Design review of an antibody Fv against a dinitrogenase iron-molybdenum cofactor biosynthesis domain-containing protein

The starting design was an antibody Fv with a heavy chain (HC) and a light chain (LC): VH: EVTLKESGPALVKPTQTLTLTCTFSGFSITTIGTIVGWIRQPPGKALEWLANIFWLDVKNYNPSLKNRLTISKDTSKNQVVLTMTNMDPVDTATYYCARYDVEEHVVWGQGTMVTVSS VL: DIQMTQSPSSLSASVGDRVTITCLASEDIDNDLAWYQQKPGKAPKLLIYAADKLESGVPSRFSGSGSGTDYTLTISSLQPEDFATYYCQQLWKTAITFGGGTKVEIK

Its target was a dinitrogenase iron-molybdenum cofactor biosynthesis domain-containing protein: MKVAISSTGEKVTDNVSEVFARCPYFVVAEIENEKIQTTEIIENKIANQLGQAGISAAQLMAEKDVKAVITKNVGPRALDVLNQFQIGVYTGEGGVEKVLQEFIDGKLKRIN

Predicted complex (target, then binder):
């Protein structure tokens, strides 16, 4: 399954971003058998969009076939669209690689 | 070059359904980040947003008009279609379509005048 | 819905004047605000996005400022081609709303 993490930077050692929709980067991890198989770093161009960013960012997750999102905060419009696409939303903070392992271990709180 | 053109009837009678088509070139509605919307402007009055459609078919409507509006897309024809039911003389306006994306922010069509009268 | 109160509704000015137009949102819109110029018979043209960012190709005499609920468009030295109607637009909420417009006329 694919999991996306909102990130402050290009590296998996960077932190989970304070925001979902306008975060600088998404880290997309492919998880199989409770192991991280691959990671992809996506520069988030939605961060510069003229309004409606929450709706667009949620759709970007669906376009990338993401099944779960890890972020510190998420706005209500983004959450609504993530729900429409049946994408789980989990709260996490700190290092991206660390929260990804916490997700695999079932330690993160799901908010939808 | 990105262009959008509105088409539809110039005259509609009260109670009829208006169908407007936005035909565009220079982009695809399936491109990530693409939003196409409709805005209207009665003669001499302010702009009023009507509806948006996003590249994965998420749709949003002006709440005061949502029971009258339907937006859809036809990807193969590069078109977005707006229908508005139960037209009334107060709906007389110029109707615009517009495209939003992350590179150009917004591009408007030239608009089409729709008059609603007996 | 977010109400956008734009003022003044019209003003008269001379070439070279500094013009200020204000837009008041009924709630915080976190700088998701755009300014448009519209000339008779034409579609609106984007001037400012994100409250204070100048759109490409727009003259530097145009500027935007403000935050929260209070936003301002300034034309530092009015030119003949700037006589038009100006609109603010919020894009913070799903329901997009415009201000009532400000007509800038030659004195």
């Amino acid at each position: 399954m694919k999991v996306a993490i909102s990130s402050t930077g290009e590296k998996v050692t960077d932190n989970v971003s304070e925001v979902f929709a306008r975060c600088p980067y998404f880290v997309v991890a492919e998880i199989e058998n409770e192991k991280i198989q691959t990671t992809e770093i996506i520069e988030n161009k939605i961060a510069n969009q003229l309004g409606q960013a929450g709706i667009s960012a949620a759709q970007l997750m669906a376009e990338k076939d993401v099944k779960a999102v890890i972020t510190k905060n998420v706005g209500p419009r983004a959450l609504d669209v993530l729900n429409q696409f049946q994408i789980g939303v989990y709260t996490g903070e700190g290092g991206v690689e660390k929260v990804l392992q916490e997700f695999i271990d079932g330690k993160l709180k799901r908010i939808n | 070059e990105v262009t959008l053109k509105e088409s539809g009837p110039a005259l509609v009678k009260p109670t009829q359904t208006l169908t407007l088509t936005c035909t565009f070139s220079g982009f695809s509605i399936t491109t990530i980040g693409t939003i196409v919307g409709w805005i209207r402007q009665p003669p001499g009055k302010a702009l009023e947003w009507l509806a948006n459609i996003f590249w994965l078919d998420v749709k949003n409507y002006n709440p005061s008009l949502k029971n009258r509006l339907t937006i859809s897309k036809d990807t193969s024809k590069n078109q977005v279609v707006l229908t508005m039911t139960n037209m009334d003389p107060v709906d007389t306006a110029t109707y615009y379509c517009a495209r939003y994306d992350v590179e150009e922010h917004v591009v408007w069509g030239q608009g089409t005048m729709v008059t609603v009268s007996s | 819905d977010i109400q956008m109160t734009q003022s003044p509704s019209s003003l008269s000015a001379s070439v070279g004047d500094r013009v200020t137009i204000t837009c008041l949102a009924s709630e915080d819109i976190d700088n998701d605000l755009a300014w448009y110029q519209q000339k008779p018979g034409k579609a609106p043209k984007l001037l400012i996005y994100a409250a204070d960012k100048l759109e490409s190709g727009v003259p530097s005499r145009f500027s935007g400022s403000g935050s929260g609920t209070d936003y301002t468009l300034t034309i530092s030295s009015l030119q003949p081609e700037d006589f038009a109607t100006y609109y603010c637009q919020q894009l913070w909420k799903t329901a997009i709303t415009f201000g009532g417009g400000t007509k800038v006329e030659i004195k």

All structures and binding outcomes here were predicted computationally, and none was measured. Numbering is sequential along each chain, and residues without an HC or LC label belong to the target.

At the start, HC Phe54, Trp55, Leu56 and Val58 in CDR-H2 gathered around the helix bearing the target's Gln59, while HC Ile32 lay against Leu60 and Glu63. CDR-H3 covered Lys45, Ile46, Gln49 and Leu50. CDR-L3 made backbone hydrogen bonds to the loop residue Gln52, and LC Asp32 formed a salt bridge with Arg22. Each candidate was compared with its parent, the best design up to that point.

The first candidate combined HC valine 58 to glutamine with LC isoleucine 96 to serine, and the prediction was unfavorable. HC Val58 had rested on Gln59 and Phe85, whereas the glutamine lay against Ile55. In CDR-L3, the small serine gave up the isoleucine's contact with Gln52. Both edits removed hydrophobic packing, so either could have been responsible.

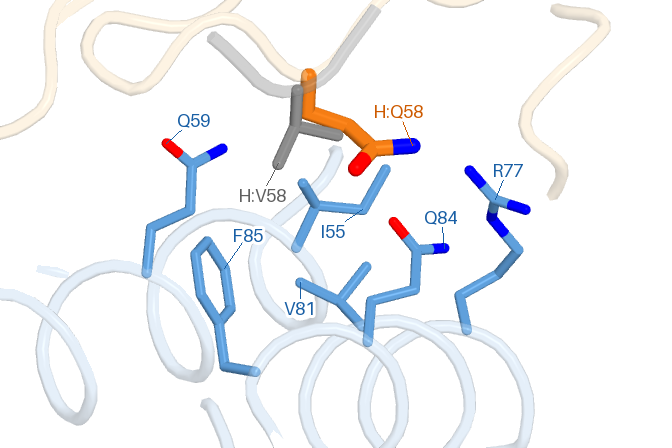
HC valine 58 to glutamine near Ile55, Gln59 and Phe85, with the old side chain gray, the new one orange and target residues blue. Throughout, dashed lines are the polar contacts of just the one model drawn; only those that persist from model to model count as bonds in the text.

With HC tryptophan 55 to isoleucine and HC leucine 56 to isoleucine, the binder was predicted to engage the target far less strongly than the parent did. The original pair had covered Ser56, Gln59, Ala62, Glu63 and Phe85. The candidate could not be placed reliably on the target, leaving its contacts unknown.

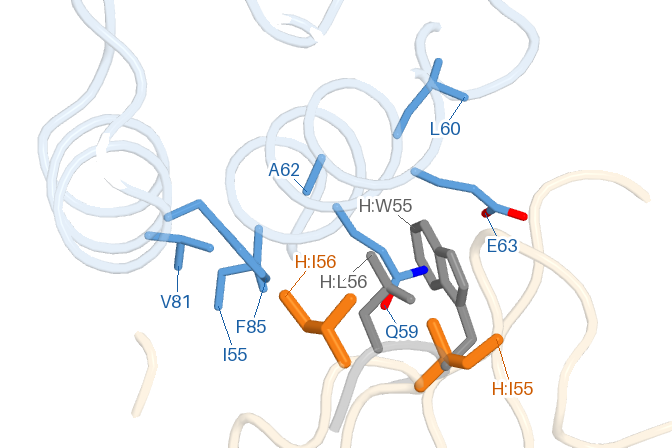
HC tryptophan 55 and HC leucine 56, each to isoleucine, near Gln59, Ala62, Glu63 and Phe85.

Where HC leucine 56 to histidine was paired with LC threonine 94 to valine, predicted affinity fell sharply. No dependable pose emerged. The threonine had only grazed Gln52, Ile55 and Arg77, so a polar ring at the leucine's partly hydrophobic site seemed the likelier cause, although the edits were not separated.

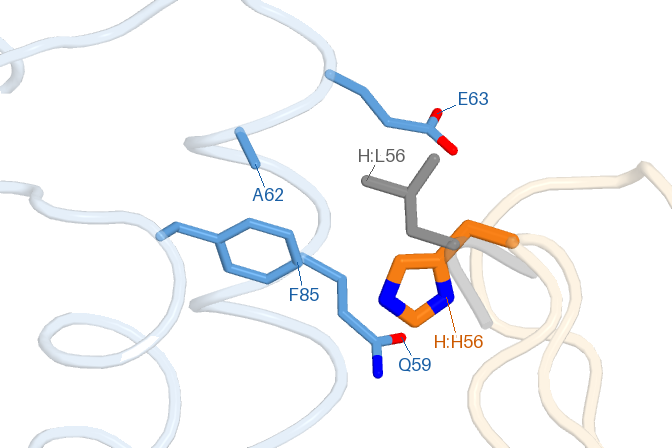
HC leucine 56 to histidine beside Gln59, Ala62, Glu63 and Phe85.

For HC isoleucine 32 to valine with LC alanine 50 to methionine, the computed consequence for complex formation was a gain. The shorter valine in CDR-H1 drew back from Leu60 and Glu63. In CDR-L2, methionine reached Arg22 and Asn48, where alanine had made no lasting contact, and LC Trp92 also settled against Arg77. The added reach may have helped, but neither edit was tested alone. Both were carried forward.

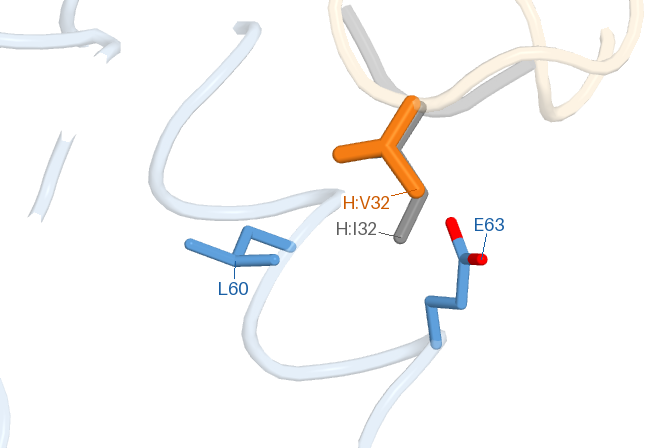
HC isoleucine 32 to valine beside Leu60 and Glu63.

The LC methionine 50 to tyrosine candidate was modelled as a worse binder than the parent. Tyrosine lost Asn48 and only brushed Arg22, suggesting that a rigid ring could not follow this surface as the flexible methionine had.

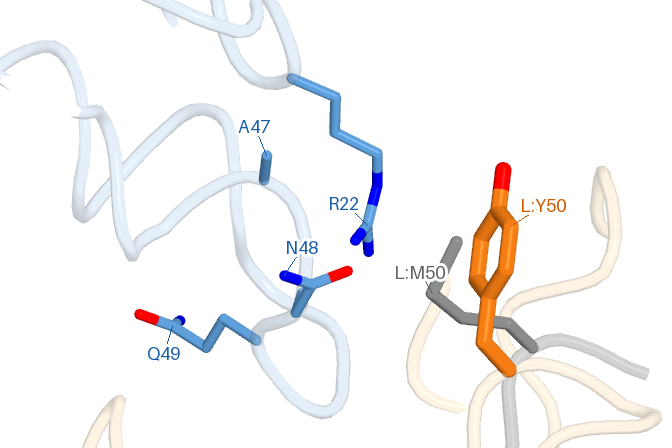
LC methionine 50 to tyrosine near Arg22 and Asn48.

Together, LC alanine 34 to leucine and LC tryptophan 92 to tyrosine had an unfavorable effect on predicted binding. The leucine pressed on Leu50, which alanine had scarcely reached, but HC Tyr100 and HC Val106 lost that same residue, perhaps through crowding. The tyrosine kept neither the tryptophan's packing on Arg77 nor its backbone hydrogen bond there. Either change could have carried the cost.

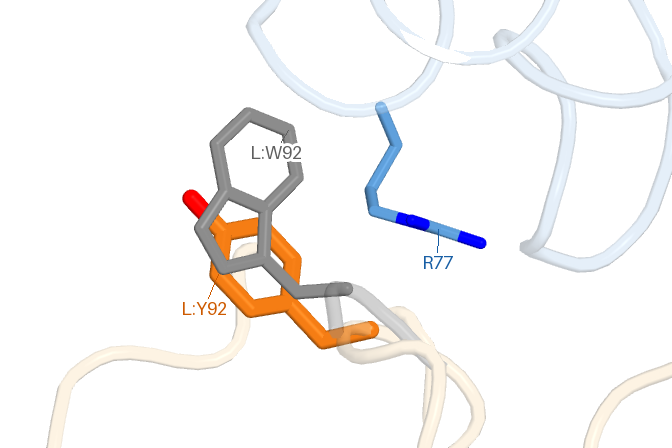
LC tryptophan 92 to tyrosine beside Arg77.

For HC valine 32 to threonine, the prediction was favorable. Valine had hardly met Leu60 and Glu63, while threonine lay against Glu63 and hydrogen-bonded to it. The two side chains are similar in shape, so the gain probably came from offering a hydroxyl to the carboxylate. This candidate became the parent.

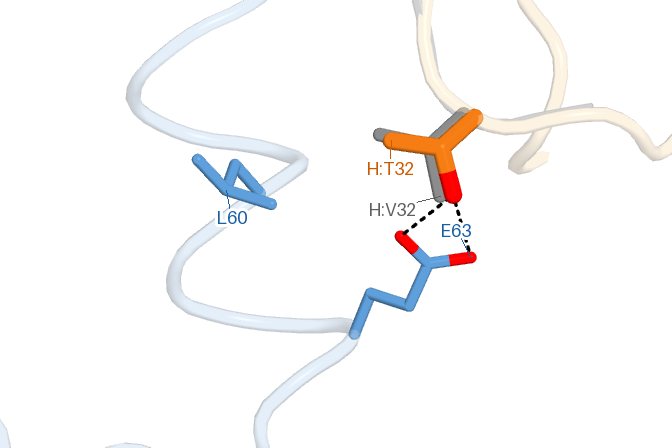
HC valine 32 to threonine beside Leu60 and Glu63.

Carrying HC valine 58 to glutamine alone, the binder was expected to engage the target much less strongly than the parent did. Glutamine left Gln59 and Phe85 for Ile55 and Val81, and made a hydrogen bond to Gln84. Elsewhere, HC His105 lost Leu50. The new bond apparently did not repay the loss of compact nonpolar packing on Phe85.

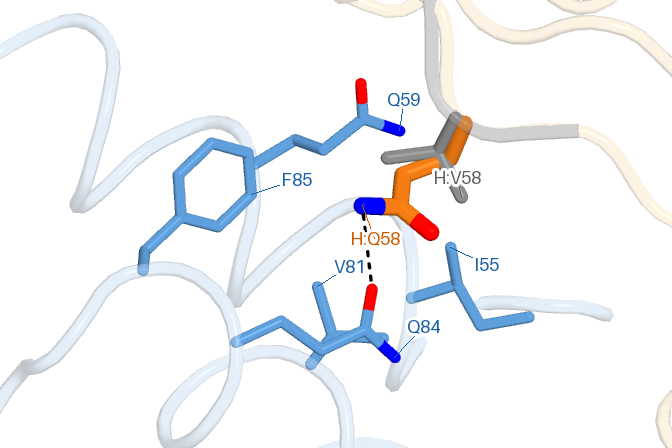
HC valine 58 to glutamine among Ile55, Gln59, Val81, Gln84 and Phe85.

Where HC valine 102 to proline was made, modelled affinity climbed. Proline touched Lys45, Ile46 and Gln49 just as valine had, so its own contacts did not explain the gain. HC Glu103 newly met Lys45, while HC His105 left Leu50. Proline may have steadied CDR-H3 in a useful shape, and the edit was kept.

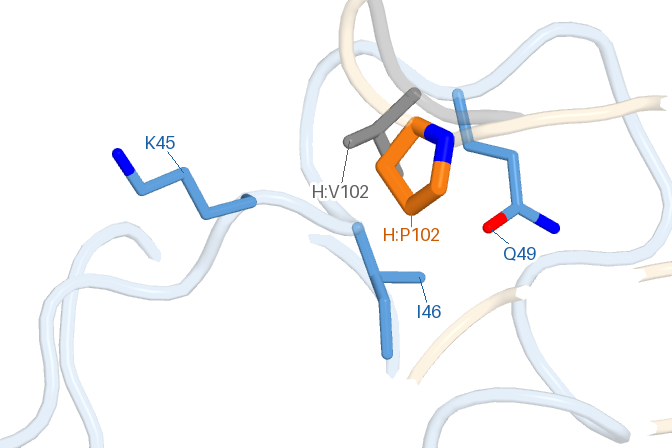
HC valine 102 to proline against Lys45, Ile46 and Gln49.

HC leucine 56 to valine brought a large loss in predicted complex formation. Leucine had spanned Gln59, Ala62, Glu63 and Phe85, with a backbone hydrogen bond to Gln59. Valine retained only the packing on Gln59 and seemed too short to reach the rest.

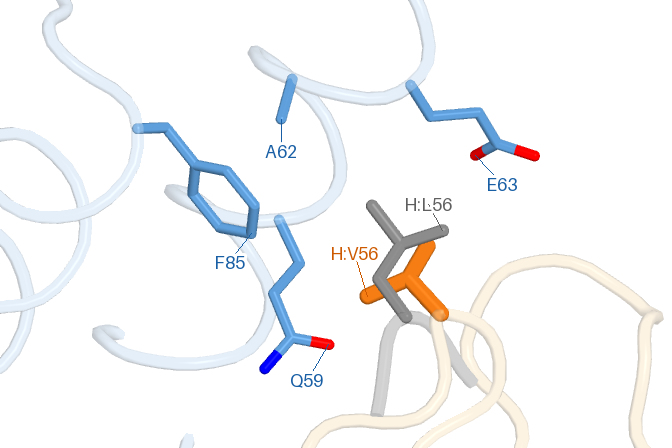
HC leucine 56 to valine near Gln59, Ala62, Glu63 and Phe85.

The candidate with LC leucine 91 to glycine and LC tryptophan 92 to phenylalanine was predicted to be about as good a binder as the parent. Glycine gave up packing on Leu50 and Gly51 but kept the backbone-to-backbone hydrogen bond with Gln52, while phenylalanine lost the bond to Arg77. New contacts may have compensated: HC Asn60 hydrogen-bonded to Gln52 and joined HC Val58 against Ile55. Neither edit was retained.

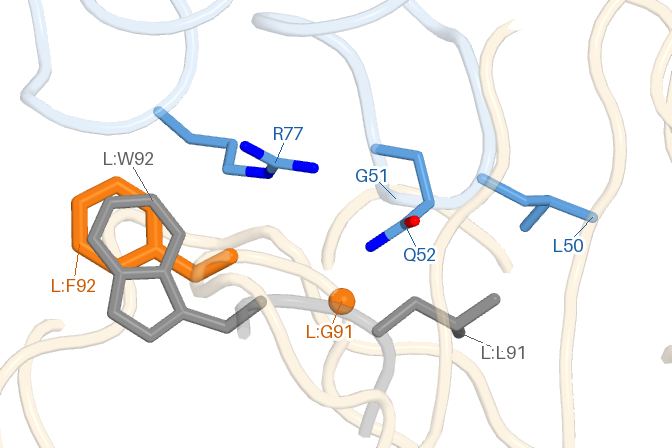
LC leucine 91 to glycine and LC tryptophan 92 to phenylalanine near Leu50, Gly51, Gln52 and Arg77.

The effect of HC leucine 56 to isoleucine on computed binding was strongly unfavorable. Isoleucine touched Gln59 and Glu63 but lost Ala62, Phe85 and the backbone hydrogen bond. HC Phe54 also left Gln52, and LC Trp92 lost its bond to Arg77. With size and hydrophobicity essentially unchanged, branching next to the backbone was the likely problem.

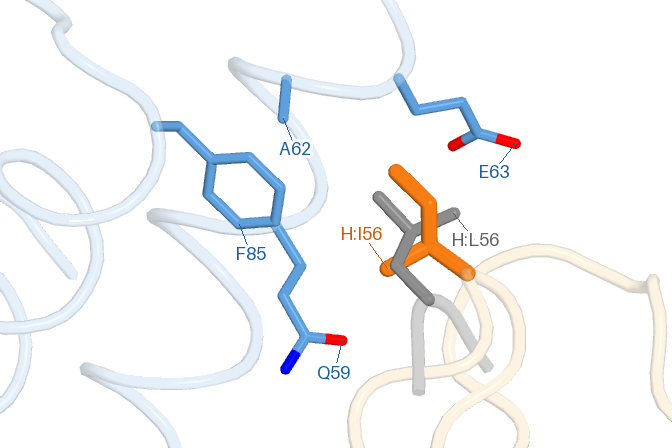
HC leucine 56 to isoleucine near Gln59, Ala62, Glu63 and Phe85.

For LC aspartate 32 to tyrosine, in CDR-L1, the prediction was highly unfavorable. Tyrosine hydrogen-bonded to Arg22 and lay against it and Gly51, but the salt bridge was gone. LC Met50 also lost Asn48, LC Leu91 lost Gly51 and HC Tyr100 lost Leu50. A bulky neutral ring appeared a poor substitute for a charge partner.

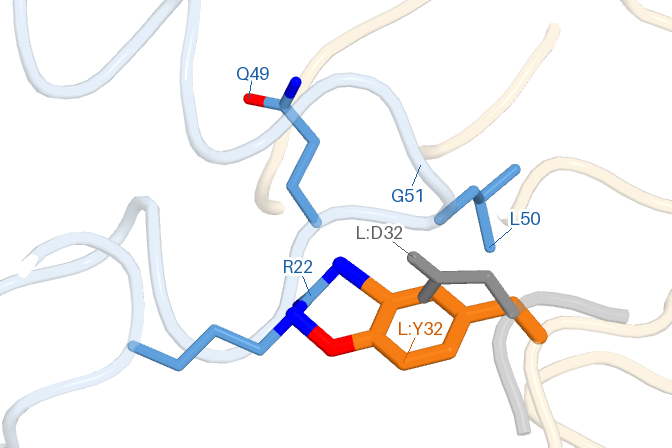
LC aspartate 32 to tyrosine near Arg22, Leu50 and Gly51.

The HC phenylalanine 54 to proline candidate engaged the target far less strongly than the parent in the prediction. The aromatic ring had covered Gln52, Ile55 and Gln59, and proline reached only Gln59. That lost surface probably mattered, and proline may also have distorted CDR-H2.

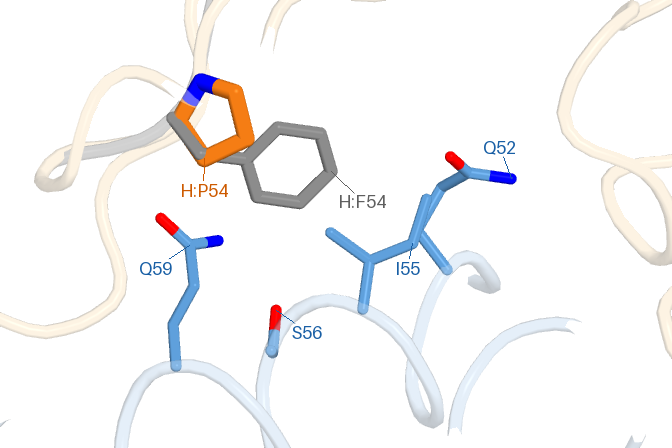
HC phenylalanine 54 to proline beside Gln52, Ile55 and Gln59.

Where HC phenylalanine 54 to tyrosine accompanied LC aspartate 32 to isoleucine, expected affinity declined. Tyrosine preserved the ring's contacts with Gln52, Ile55 and Gln59. Isoleucine forfeited the salt bridge and merely skimmed Arg22, Leu50 and Gly51, and LC Met50 again lost Asn48. This pointed toward the LC edit without clearing the tyrosine.

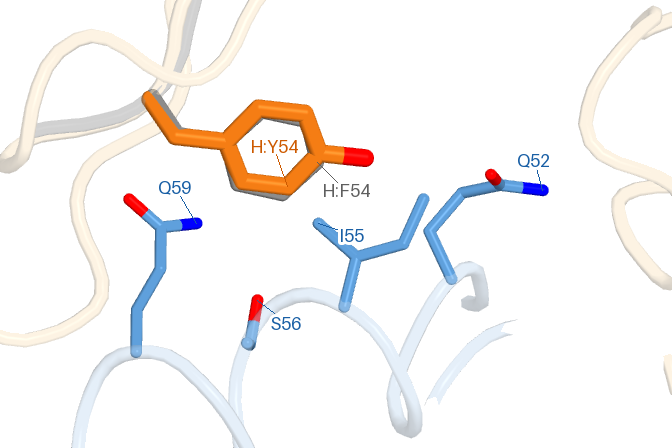
HC phenylalanine 54 to tyrosine beside Gln52, Ile55 and Gln59.

For HC aspartate 57 to serine with HC tyrosine 100 to proline, the modelled result was a loss in complex formation. HC position 57 remained at the fringe of Gln59. Proline dropped the tyrosine's packing on Leu50, and HC Pro102 lost Ile46, making the CDR-H3 edit the more plausible cause, though an unproven one.

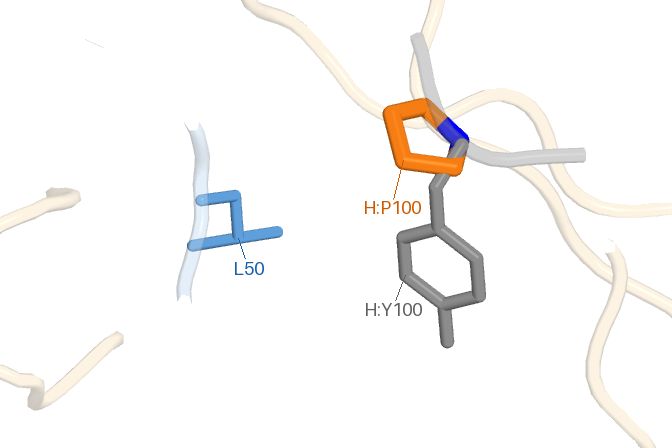
HC tyrosine 100 to proline beside Leu50.

The LC tryptophan 92 to aspartate candidate was computed to bind about as well as the parent. Aspartate kept the backbone hydrogen bond to Arg77 and added a salt bridge. However, LC Lys93 now sat near that arginine, and repulsion may have offset the attraction. The parent stayed unchanged.

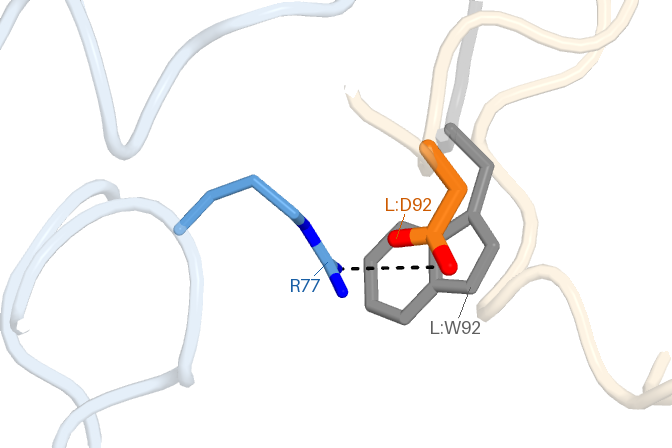
LC tryptophan 92 to aspartate beside Arg77.

HC phenylalanine 54 to isoleucine had a very unfavorable effect on predicted binding. No trustworthy pose was available to show what became of the contacts with Gln52, Ile55 and Gln59. The outcome suggested that hydrophobicity alone could not replace the flat ring.

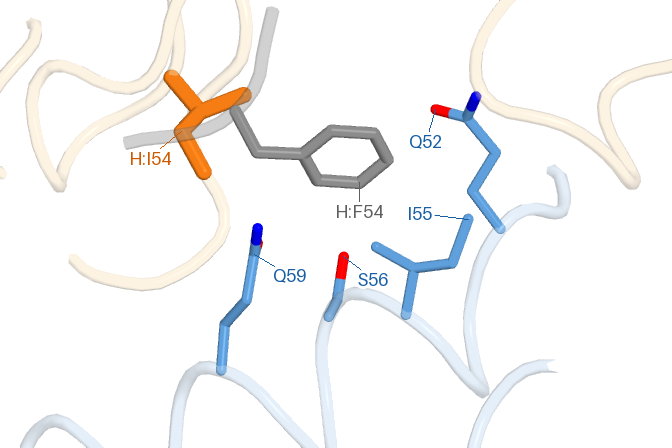
HC phenylalanine 54 to isoleucine near Gln52, Ile55 and Gln59.

The best design overall carried HC Thr32, HC Pro102 and LC Met50, and was predicted to bind far better than the start. Its confidently modelled interface also included a hydrogen bond from HC Trp55 to Glu63 and a salt bridge between HC Glu103 and Lys45.

Its sequence was: VH: EVTLKESGPALVKPTQTLTLTCTFSGFSITTTGTIVGWIRQPPGKALEWLANIFWLDVKNYNPSLKNRLTISKDTSKNQVVLTMTNMDPVDTATYYCARYDPEEHVVWGQGTMVTVSS VL: DIQMTQSPSSLSASVGDRVTITCLASEDIDNDLAWYQQKPGKAPKLLIYMADKLESGVPSRFSGSGSGTDYTLTISSLQPEDFATYYCQQLWKTAITFGGGTKVEIK

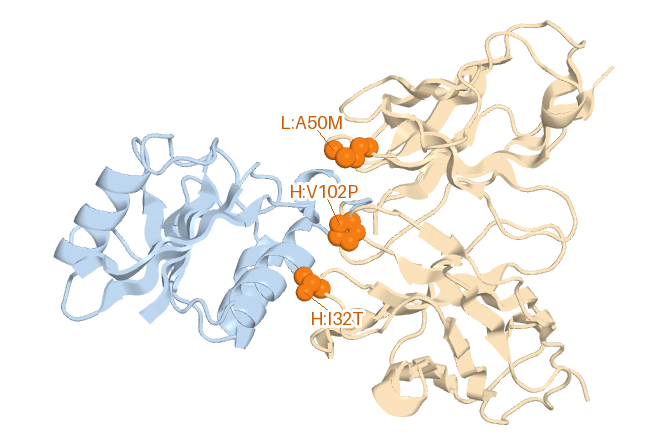
The whole final complex, with the target pale blue, the binder pale orange and side chains that differ from the start as orange spheres.

Against this target, the predictions favored a closely fitted CDR-H2 on the helical surface around Gln59 and Phe85: an aromatic ring at HC 54, leucine specifically at HC 56 and a compact nonpolar valine at HC 58. HC Trp55 belonged to this patch but was never changed alone. Around it, they favored a small hydrogen-bond donor at HC 32 for Glu63, a negative charge at LC 32 for Arg22, flexible methionine at LC 50 and proline at HC 102. Packing by HC Tyr100 on Leu50 and the CDR-L3 backbone bond to Gln52 looked worth preserving, while the side chains at LC 91 and LC 92 allowed some latitude. The predictions argued against branching near the backbone at HC 56, removing the ring at HC 54, glutamine at HC 58, tyrosine at LC 50 and neutral replacements at LC 32, even when the new residue offered a hydrogen bond of its own.